# Reading a nanobody interface on a fibronectin type-III domain

The surface covered by this nanobody is a stretch of neighbouring β-strands, together with nearby loops and a short helical turn. It belongs to a fibronectin type-III domain-containing protein from Sphingobacterium. The structures are all computed, and each change in binding is a model's judgement of a predicted interface, not a measurement.

Target sequence: MPTPLSNCQVSINNDVIDLIWDADDQYSDNVYKINLVLLDPFNESHLRTSIASVSEGSCSVQFDWLKRKTTDFHVYVGIWDTLDGGFSNSIYCGVI

Starting nanobody: QVQLQESGGGLVQAGGSLRLSCAASGYTFSKSIMGWYRQAPGKEREFVAAINKKGRTIYADSVKGRFTISRDNAKNTVYLQMNSLKPEDTAVYYCAAGDLNYPNFWYWGQGTQVTVSS

Modelled complex:
């Protein structure tokens, strides 16, 4: 089971979420991927897996429906070990 | 103990440039995300730019192509180069650094005023 990310920050521009993070250098292999969860106040979750390799340190993700959101979303990010199947605990990156 | 000190703010005409600096002390931020936020009168504080320990960057859409964040880990300092300034960029600019143990917790500077006249 991977250790959690060290830190993260999120920004939203229209329907694009920009993410930036730091992770332990041990997760430099491409088998380690970033998973993203958006959680609204009504506890609906929107999951995207493998949005980037952990070693990339940043990425942008497009959600067409984000242009029309009417509520805040809470952003969580975690590491997925695609070889062994283990997930890290997610960390909270902020609200959009 | 942890102190973030911004400098470089001031008054500038539209189209001009400013370079903000933020020196951190009492804590080594070479392993954390550092960033810039701004707050205009009557508005909520908004994100401007961030840079991680490996030098990756993200920007608010309103400043992409005009602002550049960078860091000098040897000086424990983060910079914001602001070009093509607009009156809408007028705000107090705050330096921020992420806590190494608590990713949702940020240390904040006192802020530096940037005023862009038309």
């Amino acid at each position: 089971m991977p250790t959690p990310l060290s830190n993260c920050q999120v920004s939203i521009n229209n329907d694009v979420i920009d993410l930036i993070w730091d992770a332990d250098d041990q997760y430099s292999d491409n088998v380690y991927k970033i998973n993203l969860v958006l959680l609204d106040p009504f506890n609906e979750s929107h999951l995207r897996t493998s949005i980037a390799s952990v070693s990339e340190g940043s990425c942008s993700v497009q959600f067409d429906w984000l242009k029309r959101k009417t509520t805040d979303f809470h952003v969580y990010v975690g590491i997925w070990d695609t070889l062994d199947g283990g997930f890290s605990n997610s960390i909270y990156c902020g609200v959009i | 103990q942890v102190q973030l000190q911004e400098s470089g703010g001031g008054l500038v005409q539209a189209g001009g440039s400013l370079r903000l600096s933020c020196a951190a002390s009492g804590y080594t931020f070479s392993k954390s995300i550092m960033g810039w936020y701004r707050q205009a009168p009557g508005k909520e504080r908004e994100f401007v730019a961030a840079i991680n320990k490996k030098g990756r960057t993200i920007y608010a859409d309103s400043v992409k192509g005009r602002f550049t964040i960078s860091r000098d880990n040897a000086k424990n300092t983060v910079y914001l180069q602001m070009n093509s300034l607009k009156p809408e960029d007028t705000a107090v600019y705050y330096c921020a650094a992420g806590d190494l143990n608590y990713p949702n917790f940020w240390y904040w500077g006192q802020g530096t005023q940037v005023t862009v006249s038309s």

Numbering is sequential along each chain, without an antibody numbering scheme. At the start, the binder's CDR1 and CDR2 lie around target Ile20, Trp21 and Asp22, framework residues meet target Gln9, and CDR3 reaches target Ile91 and Tyr92. Every replacement is made in the binder, and each round is compared with the current lead, the best design up to that point.

## Round 1: Position 33

Arginine in place of Ile33, in CDR1, is predicted to be strongly deleterious. The isoleucine packs against target Asn7, Ile20, Trp21 and Asp22, whereas the variant cannot be placed with confidence. A long, charged side chain probably suits this close packing poorly, even with an aspartate nearby. The starting design remains the current lead.

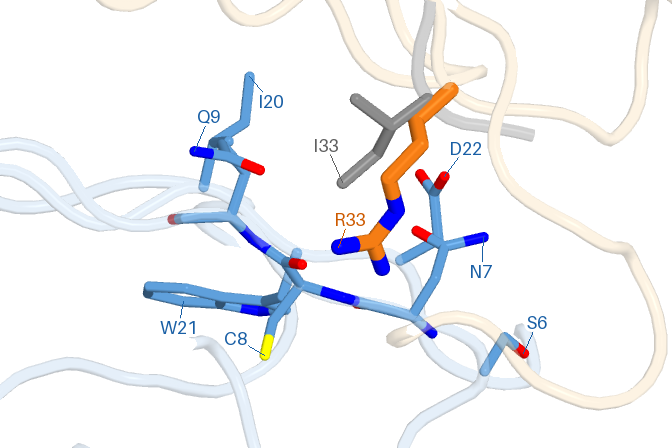
Arginine in place of Ile33, laid onto the earlier pose near target Asn7, Ile20, Trp21 and Asp22, with the old side chain gray, the new one orange and target residues blue. Here and below, any dashes link polar atoms that lie close in one sampled model; only those that persist from model to model count as bonds in the text.

## Round 2: Position 104

With aspartate in place of Asn104, in CDR3, predicted binding is weaker. The asparagine rests on target Tyr92, and the variant has no reliable pose. Since the two side chains are similar in shape, the added negative charge may be the difficulty. The replacement is dropped.

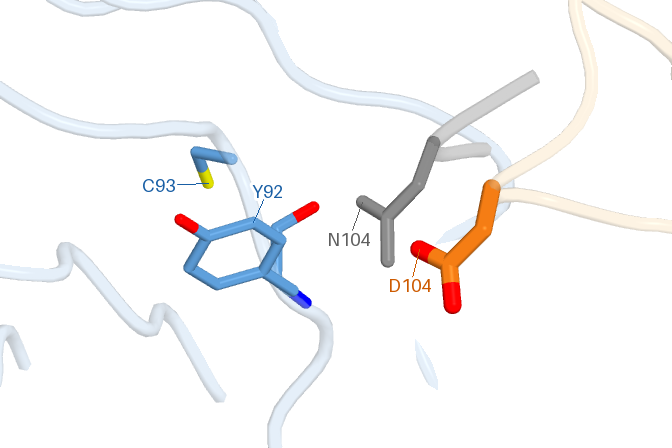
Aspartate in place of Asn104, with target Tyr92 and Cys93.

## Round 3: Positions 33 and 55

Methionine in place of Ile33, with aspartate in place of Gly55 in CDR2, makes predicted binding much stronger. Met33 keeps the packing on target Asn7, Ile20 and Trp21, reaches Cys8, and hydrogen-bonds through its backbone to Asp22. Position 55 has no lasting target contact before or after. Elsewhere, binder Lys54 and Ile58 gain packing, while Phe47 and Trp106 lose some.

A flexible, uncharged methionine plausibly fits the strands better than branched isoleucine, but an indirect contribution from Asp55 cannot be excluded. Both replacements enter the current lead.

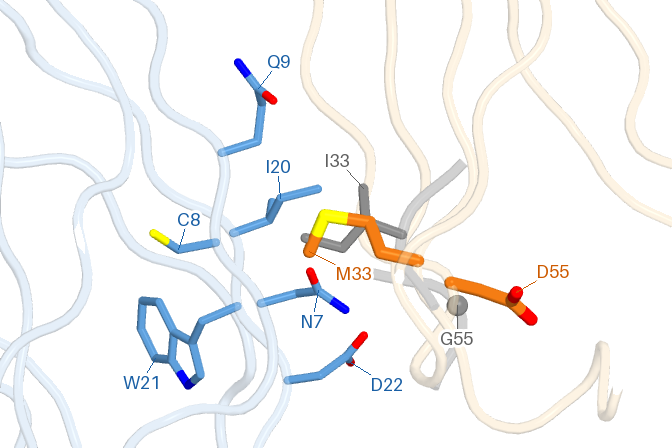
Methionine in place of Ile33 and aspartate in place of Gly55, with target Asn7, Cys8, Ile20, Trp21 and Asp22.

## Round 4: Positions 52 and 99

Valine in place of Asn52 in CDR2, with tyrosine in place of Asp99 in CDR3, leaves the nanobody far less likely to bind, by the model. Asn52 packs on target Ile20 and hydrogen-bonds to the backbone of Trp21 and Gly57, while Asp99 only grazes target Ser6 and Asn7. The variant's placement is uncertain. Valine's side chain cannot form those hydrogen bonds, though the bulky tyrosine may share the blame. Neither is kept.

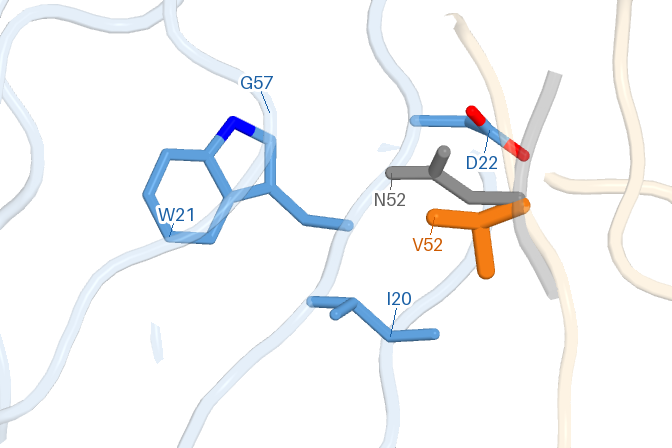
Valine in place of Asn52, laid onto the earlier pose near target Ile20, Trp21, Asp22 and Gly57.

## Round 5: Positions 50 and 100

Leucine in place of Ala50 in CDR2, plus isoleucine in place of Leu100 in CDR3, is predicted to be deleterious. Ala50 lightly touches target Gln9 and Ile20, and leucine packs on Gln9. Position 100 just brushes target Ser6 either way.

Nearby, binder Met33 trades packing on target Cys8 for Asp22, and binder Lys54 and Arg56 lose packing on target Ser55 and Gly57, respectively. Added bulk may disturb the surrounding fit, although the two replacements are not separated. The current lead stands.

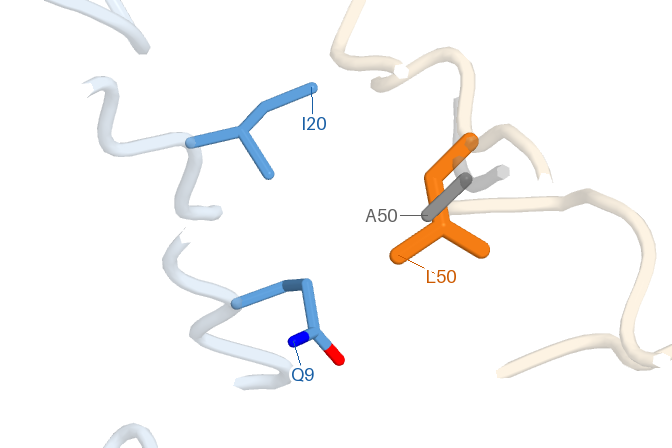
Leucine in place of Ala50, with target Gln9 and Ile20.

## Round 6: Positions 57 and 58

Predicted binding is much weaker with valine in place of Thr57 and tyrosine in place of Ile58, both in CDR2. Thr57 scarcely meets target Ile20, but Ile58 nestles among target Gln9, Val10, Ser11, Asp18, Leu19 and Ile20. No convincing pose emerges for the variant. An aromatic ring may be too large for that site, though valine's part is unknown. The pair is discarded.

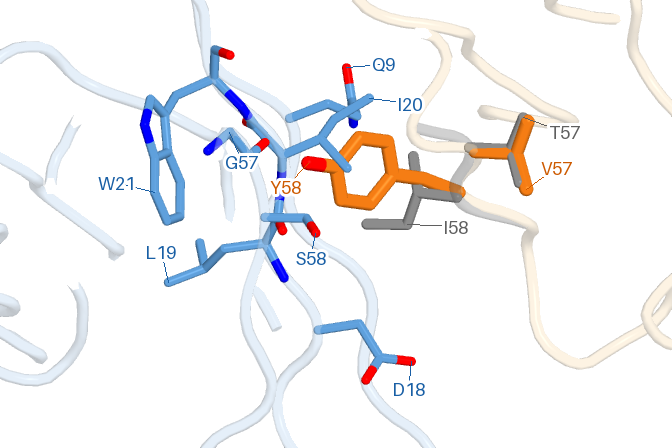
Tyrosine in place of Ile58 and valine in place of Thr57, laid onto the earlier pose near target Gln9, Asp18, Leu19 and Ile20.

## Round 7: Position 52

Proline in place of Asn52 is predicted to be strongly deleterious, and the model cannot settle on a pose. Proline lacks the side-chain amide for bonding to the backbone of target Trp21 and Gly57, and its ring may also distort CDR2. This lone replacement shows that position 52 is sensitive in its own right. Asn52 stays.

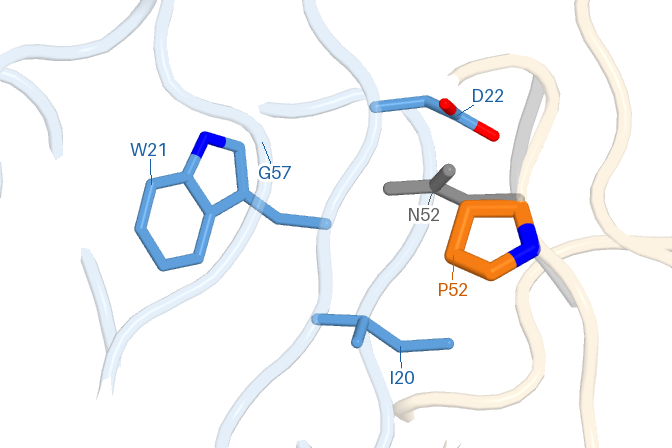
Proline in place of Asn52, laid onto the earlier pose near target Ile20, Trp21 and Gly57.

## Round 8: Positions 52 and 103

With tyrosine in place of Asn52 and aspartate in place of Pro103 in CDR3, the model finds binding far less likely. The current lead has Asn52 bonded to the target backbone and Pro103 against target Ile91, while the variant has no dependable pose. Tyrosine's hydroxyl probably lies too far out to imitate asparagine, and aspartate would bring charge to a nonpolar contact. Either could matter, and neither is retained.

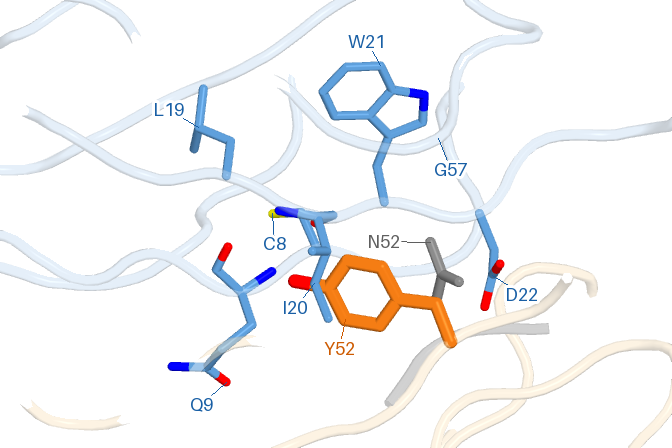
Tyrosine in place of Asn52, laid onto the earlier pose near target Leu19, Ile20, Trp21 and Gly57.

## Round 9: Position 52

Arginine in place of Asn52 makes predicted binding much weaker. The bonds to target Trp21 and Gly57 give way to an unresolved interface. Arginine is a good hydrogen-bond donor, so the result suggests that this site also requires a short side chain with the proper geometry. The current lead is unchanged.

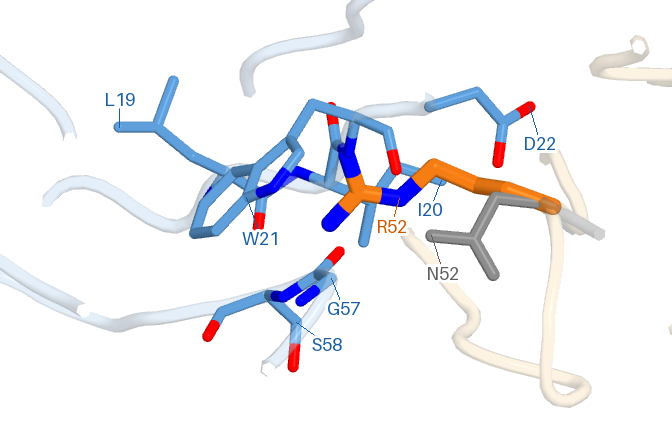
Arginine in place of Asn52, laid onto the earlier pose near target Ile20, Trp21, Asp22 and Gly57.

## Round 10: Position 50

Proline in place of Ala50 is predicted to be highly deleterious. It turns alanine's faint contact with target Gln9 and Ile20 into packing, and binder Ser32 gains a hydrogen bond to target Asp22. However, binder Met33 loses packing on target Cys8, Phe47 on target Gln9, and Lys53 on target Asp22.

As in round 5, closer contact here accompanies disturbed neighbours. Proline also removes a backbone NH, which may strain the binder's strand. Ala50 is kept.

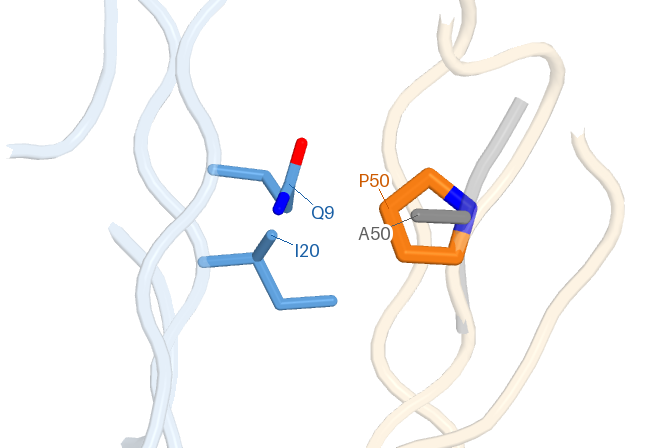
Proline in place of Ala50, with target Gln9 and Ile20.

## Round 11: Positions 33 and 50

Arginine in place of Met33, combined with leucine in place of Ala50, gives much weaker predicted binding. The model offers no trustworthy pose, so nothing can be seen to substitute for methionine's packing on target Asn7, Cys8, Ile20 and Trp21. Round 1 makes arginine a likely cause, but leucine may add crowding beside target Gln9. Both are set aside.

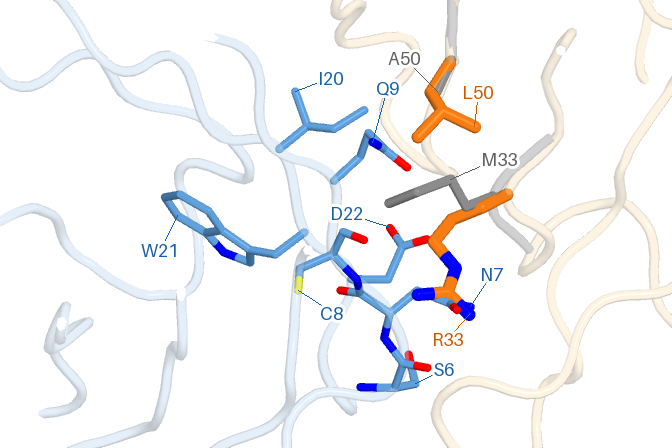
Arginine in place of Met33 and leucine in place of Ala50, laid onto the earlier pose near target Asn7, Cys8, Gln9, Ile20 and Trp21.

## Round 12: Position 104

Glycine in place of Asn104 is predicted to be beneficial. In the current lead the asparagine only skims target Tyr92, whereas glycine makes a backbone-to-backbone hydrogen bond with target Ser6. Removing the side chain probably lets CDR3 bend toward the target strand, a freedom that aspartate in round 2 does not offer. Gly104 is carried forward.

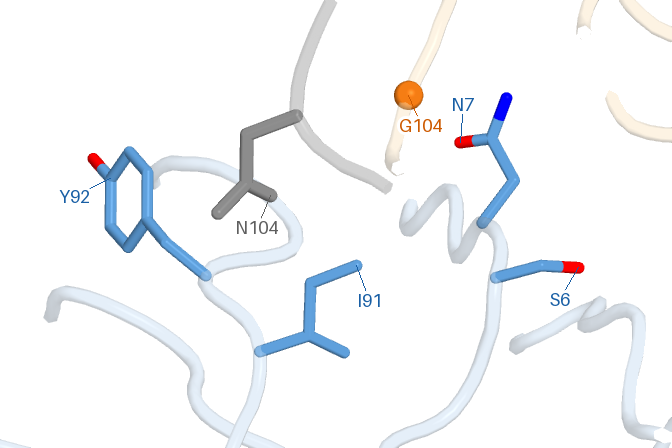
Glycine in place of Asn104, with target Ser6, Asn7, Ile91 and Tyr92.

## Round 13: Position 56

Phenylalanine in place of Arg56, in CDR2, is predicted to be neutral. Arginine packs on target Ile20 and Ser58 and hydrogen-bonds to Ser58 and the backbone of Glu56. Phenylalanine gives up those bonds and lies against target Gly57 and Ser58, while binder Lys54 loses its packing on target Ser55. The ring's packing may offset the losses. With no clear gain, Arg56 remains.

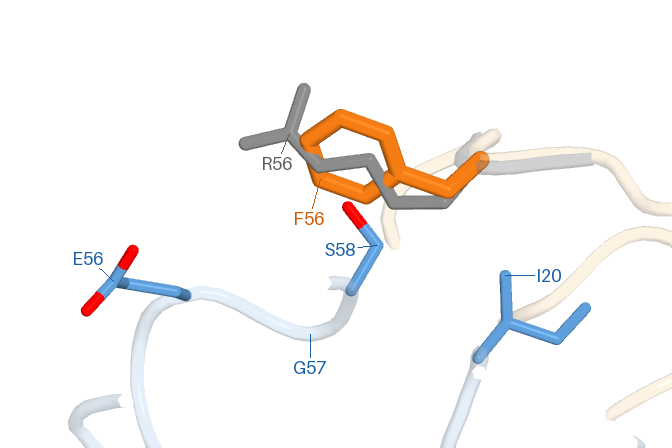
Phenylalanine in place of Arg56, with target Ile20, Glu56, Gly57 and Ser58.

## Round 14: Positions 52 and 105

Glutamine in place of Asn52, with leucine in place of Phe105 in CDR3, is far less likely to bind, by the model. Gln52 still bonds to the backbone of target Trp21 and now packs on Asp22, but loses Gly57 and Ile20. Leu105 lacks even phenylalanine's light touch on target Asn7 and Gln9.

The pose shifts, and binder Lys53 gains a hydrogen bond to target Ser6 while losing its bond to Ala23 and its salt bridge with Asp25. Glutamine's extra methylene may push CDR2 out of register, though leucine could contribute. Neither is adopted.

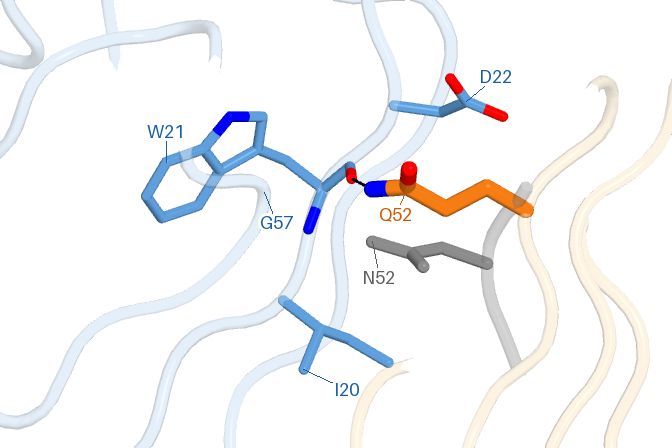
Glutamine in place of Asn52, with target Ile20, Trp21, Asp22 and Gly57.

## Round 15: Positions 57 and 105

Predicted binding is stronger with phenylalanine in place of Thr57 and threonine in place of Phe105. Position 57 still has only marginal contact with target Ile20, but Thr105 forms a backbone hydrogen bond to target Asn7. Binder Tyr37 gains a hydrogen bond to target Gln9, Ala50 packs on that same residue, and Asn52 packs on target Asp22.

Threonine favors extended backbones and may help CDR3 lie along the target, but the gain belongs to the pair. Both join the current lead.

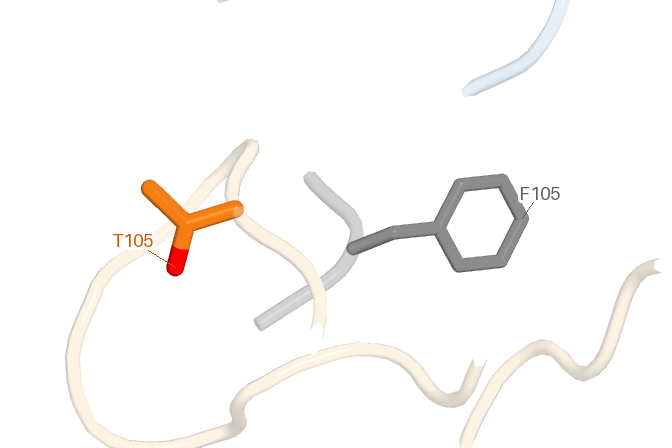
Threonine in place of Phe105, with the old binder laid onto the new pose and no target residue close enough to be drawn.

## Round 16: Positions 103 and 106

Leucine in place of Pro103 and glutamine in place of Trp106, both in CDR3, are together predicted to be deleterious. Pro103 grazes target Pro4, Leu5, Ser6 and Ile91, and Trp106 packs on target Asn7. Neither new residue holds a steady contact.

Binder Gly104 and Thr105 also lose their bonds to target Ser6 and Asn7, while Gly98 and Asn101 gain bonds to target Asn7 and Tyr92, respectively. The rigid proline, the large tryptophan or both may help position the loop. The pair is not kept.

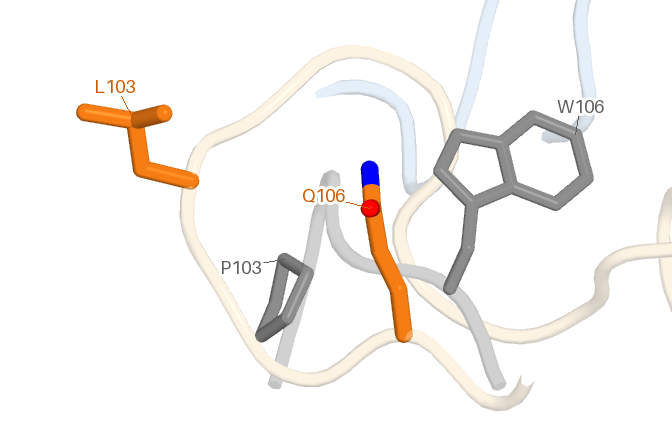
Leucine in place of Pro103 and glutamine in place of Trp106, with the old binder laid onto the new pose and no target residue close enough to be drawn.

## What this target wants from a binder

The best design comes from round 15 and carries Met33, Asp55, Phe57, Gly104 and Thr105. Its interface is confidently modelled, and predicted binding is much stronger than at the start.

Final nanobody: QVQLQESGGGLVQAGGSLRLSCAASGYTFSKSMMGWYRQAPGKEREFVAAINKKDRFIYADSVKGRFTISRDNAKNTVYLQMNSLKPEDTAVYYCAAGDLNYPGTWYWGQGTQVTVSS

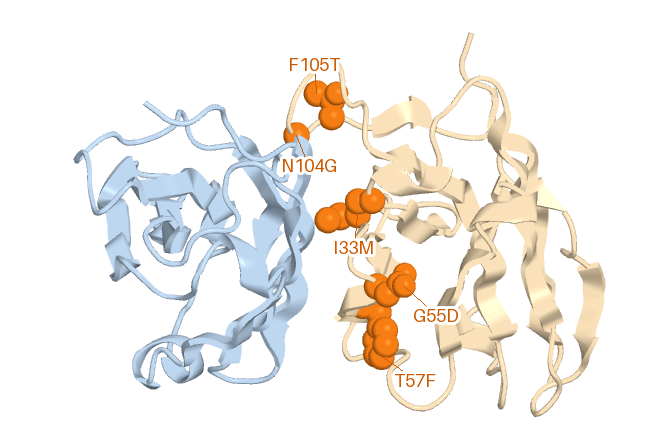
The whole final complex, with the target pale blue, the binder pale orange and side chains that differ from the start as orange spheres.

The predictions favor close, uncharged packing around target Ile20, supplied by flexible Met33, small Ala50 and aliphatic Ile58. They favor asparagine at binder position 52, where a short amide reaches the backbone of target Trp21 and Gly57. Every variant that replaces it fares much worse.

In CDR3, they favor backbone hydrogen bonds to target Ser6 and Asn7, made by Gly104 and Thr105 with Pro103 and Trp106 retained alongside. Binder Tyr37 bonds to target Gln9, and Lys53 and Lys64 pair with target Asp25 and Asp18, although these binder positions are untested. Position 56 accepts either arginine or phenylalanine.

The predictions argue against arginine at 33, proline at 50, aspartate at 104 and exchanging Asn52. Extra bulk at 50 or 58 also looks unfavorable, though that evidence comes only from paired replacements.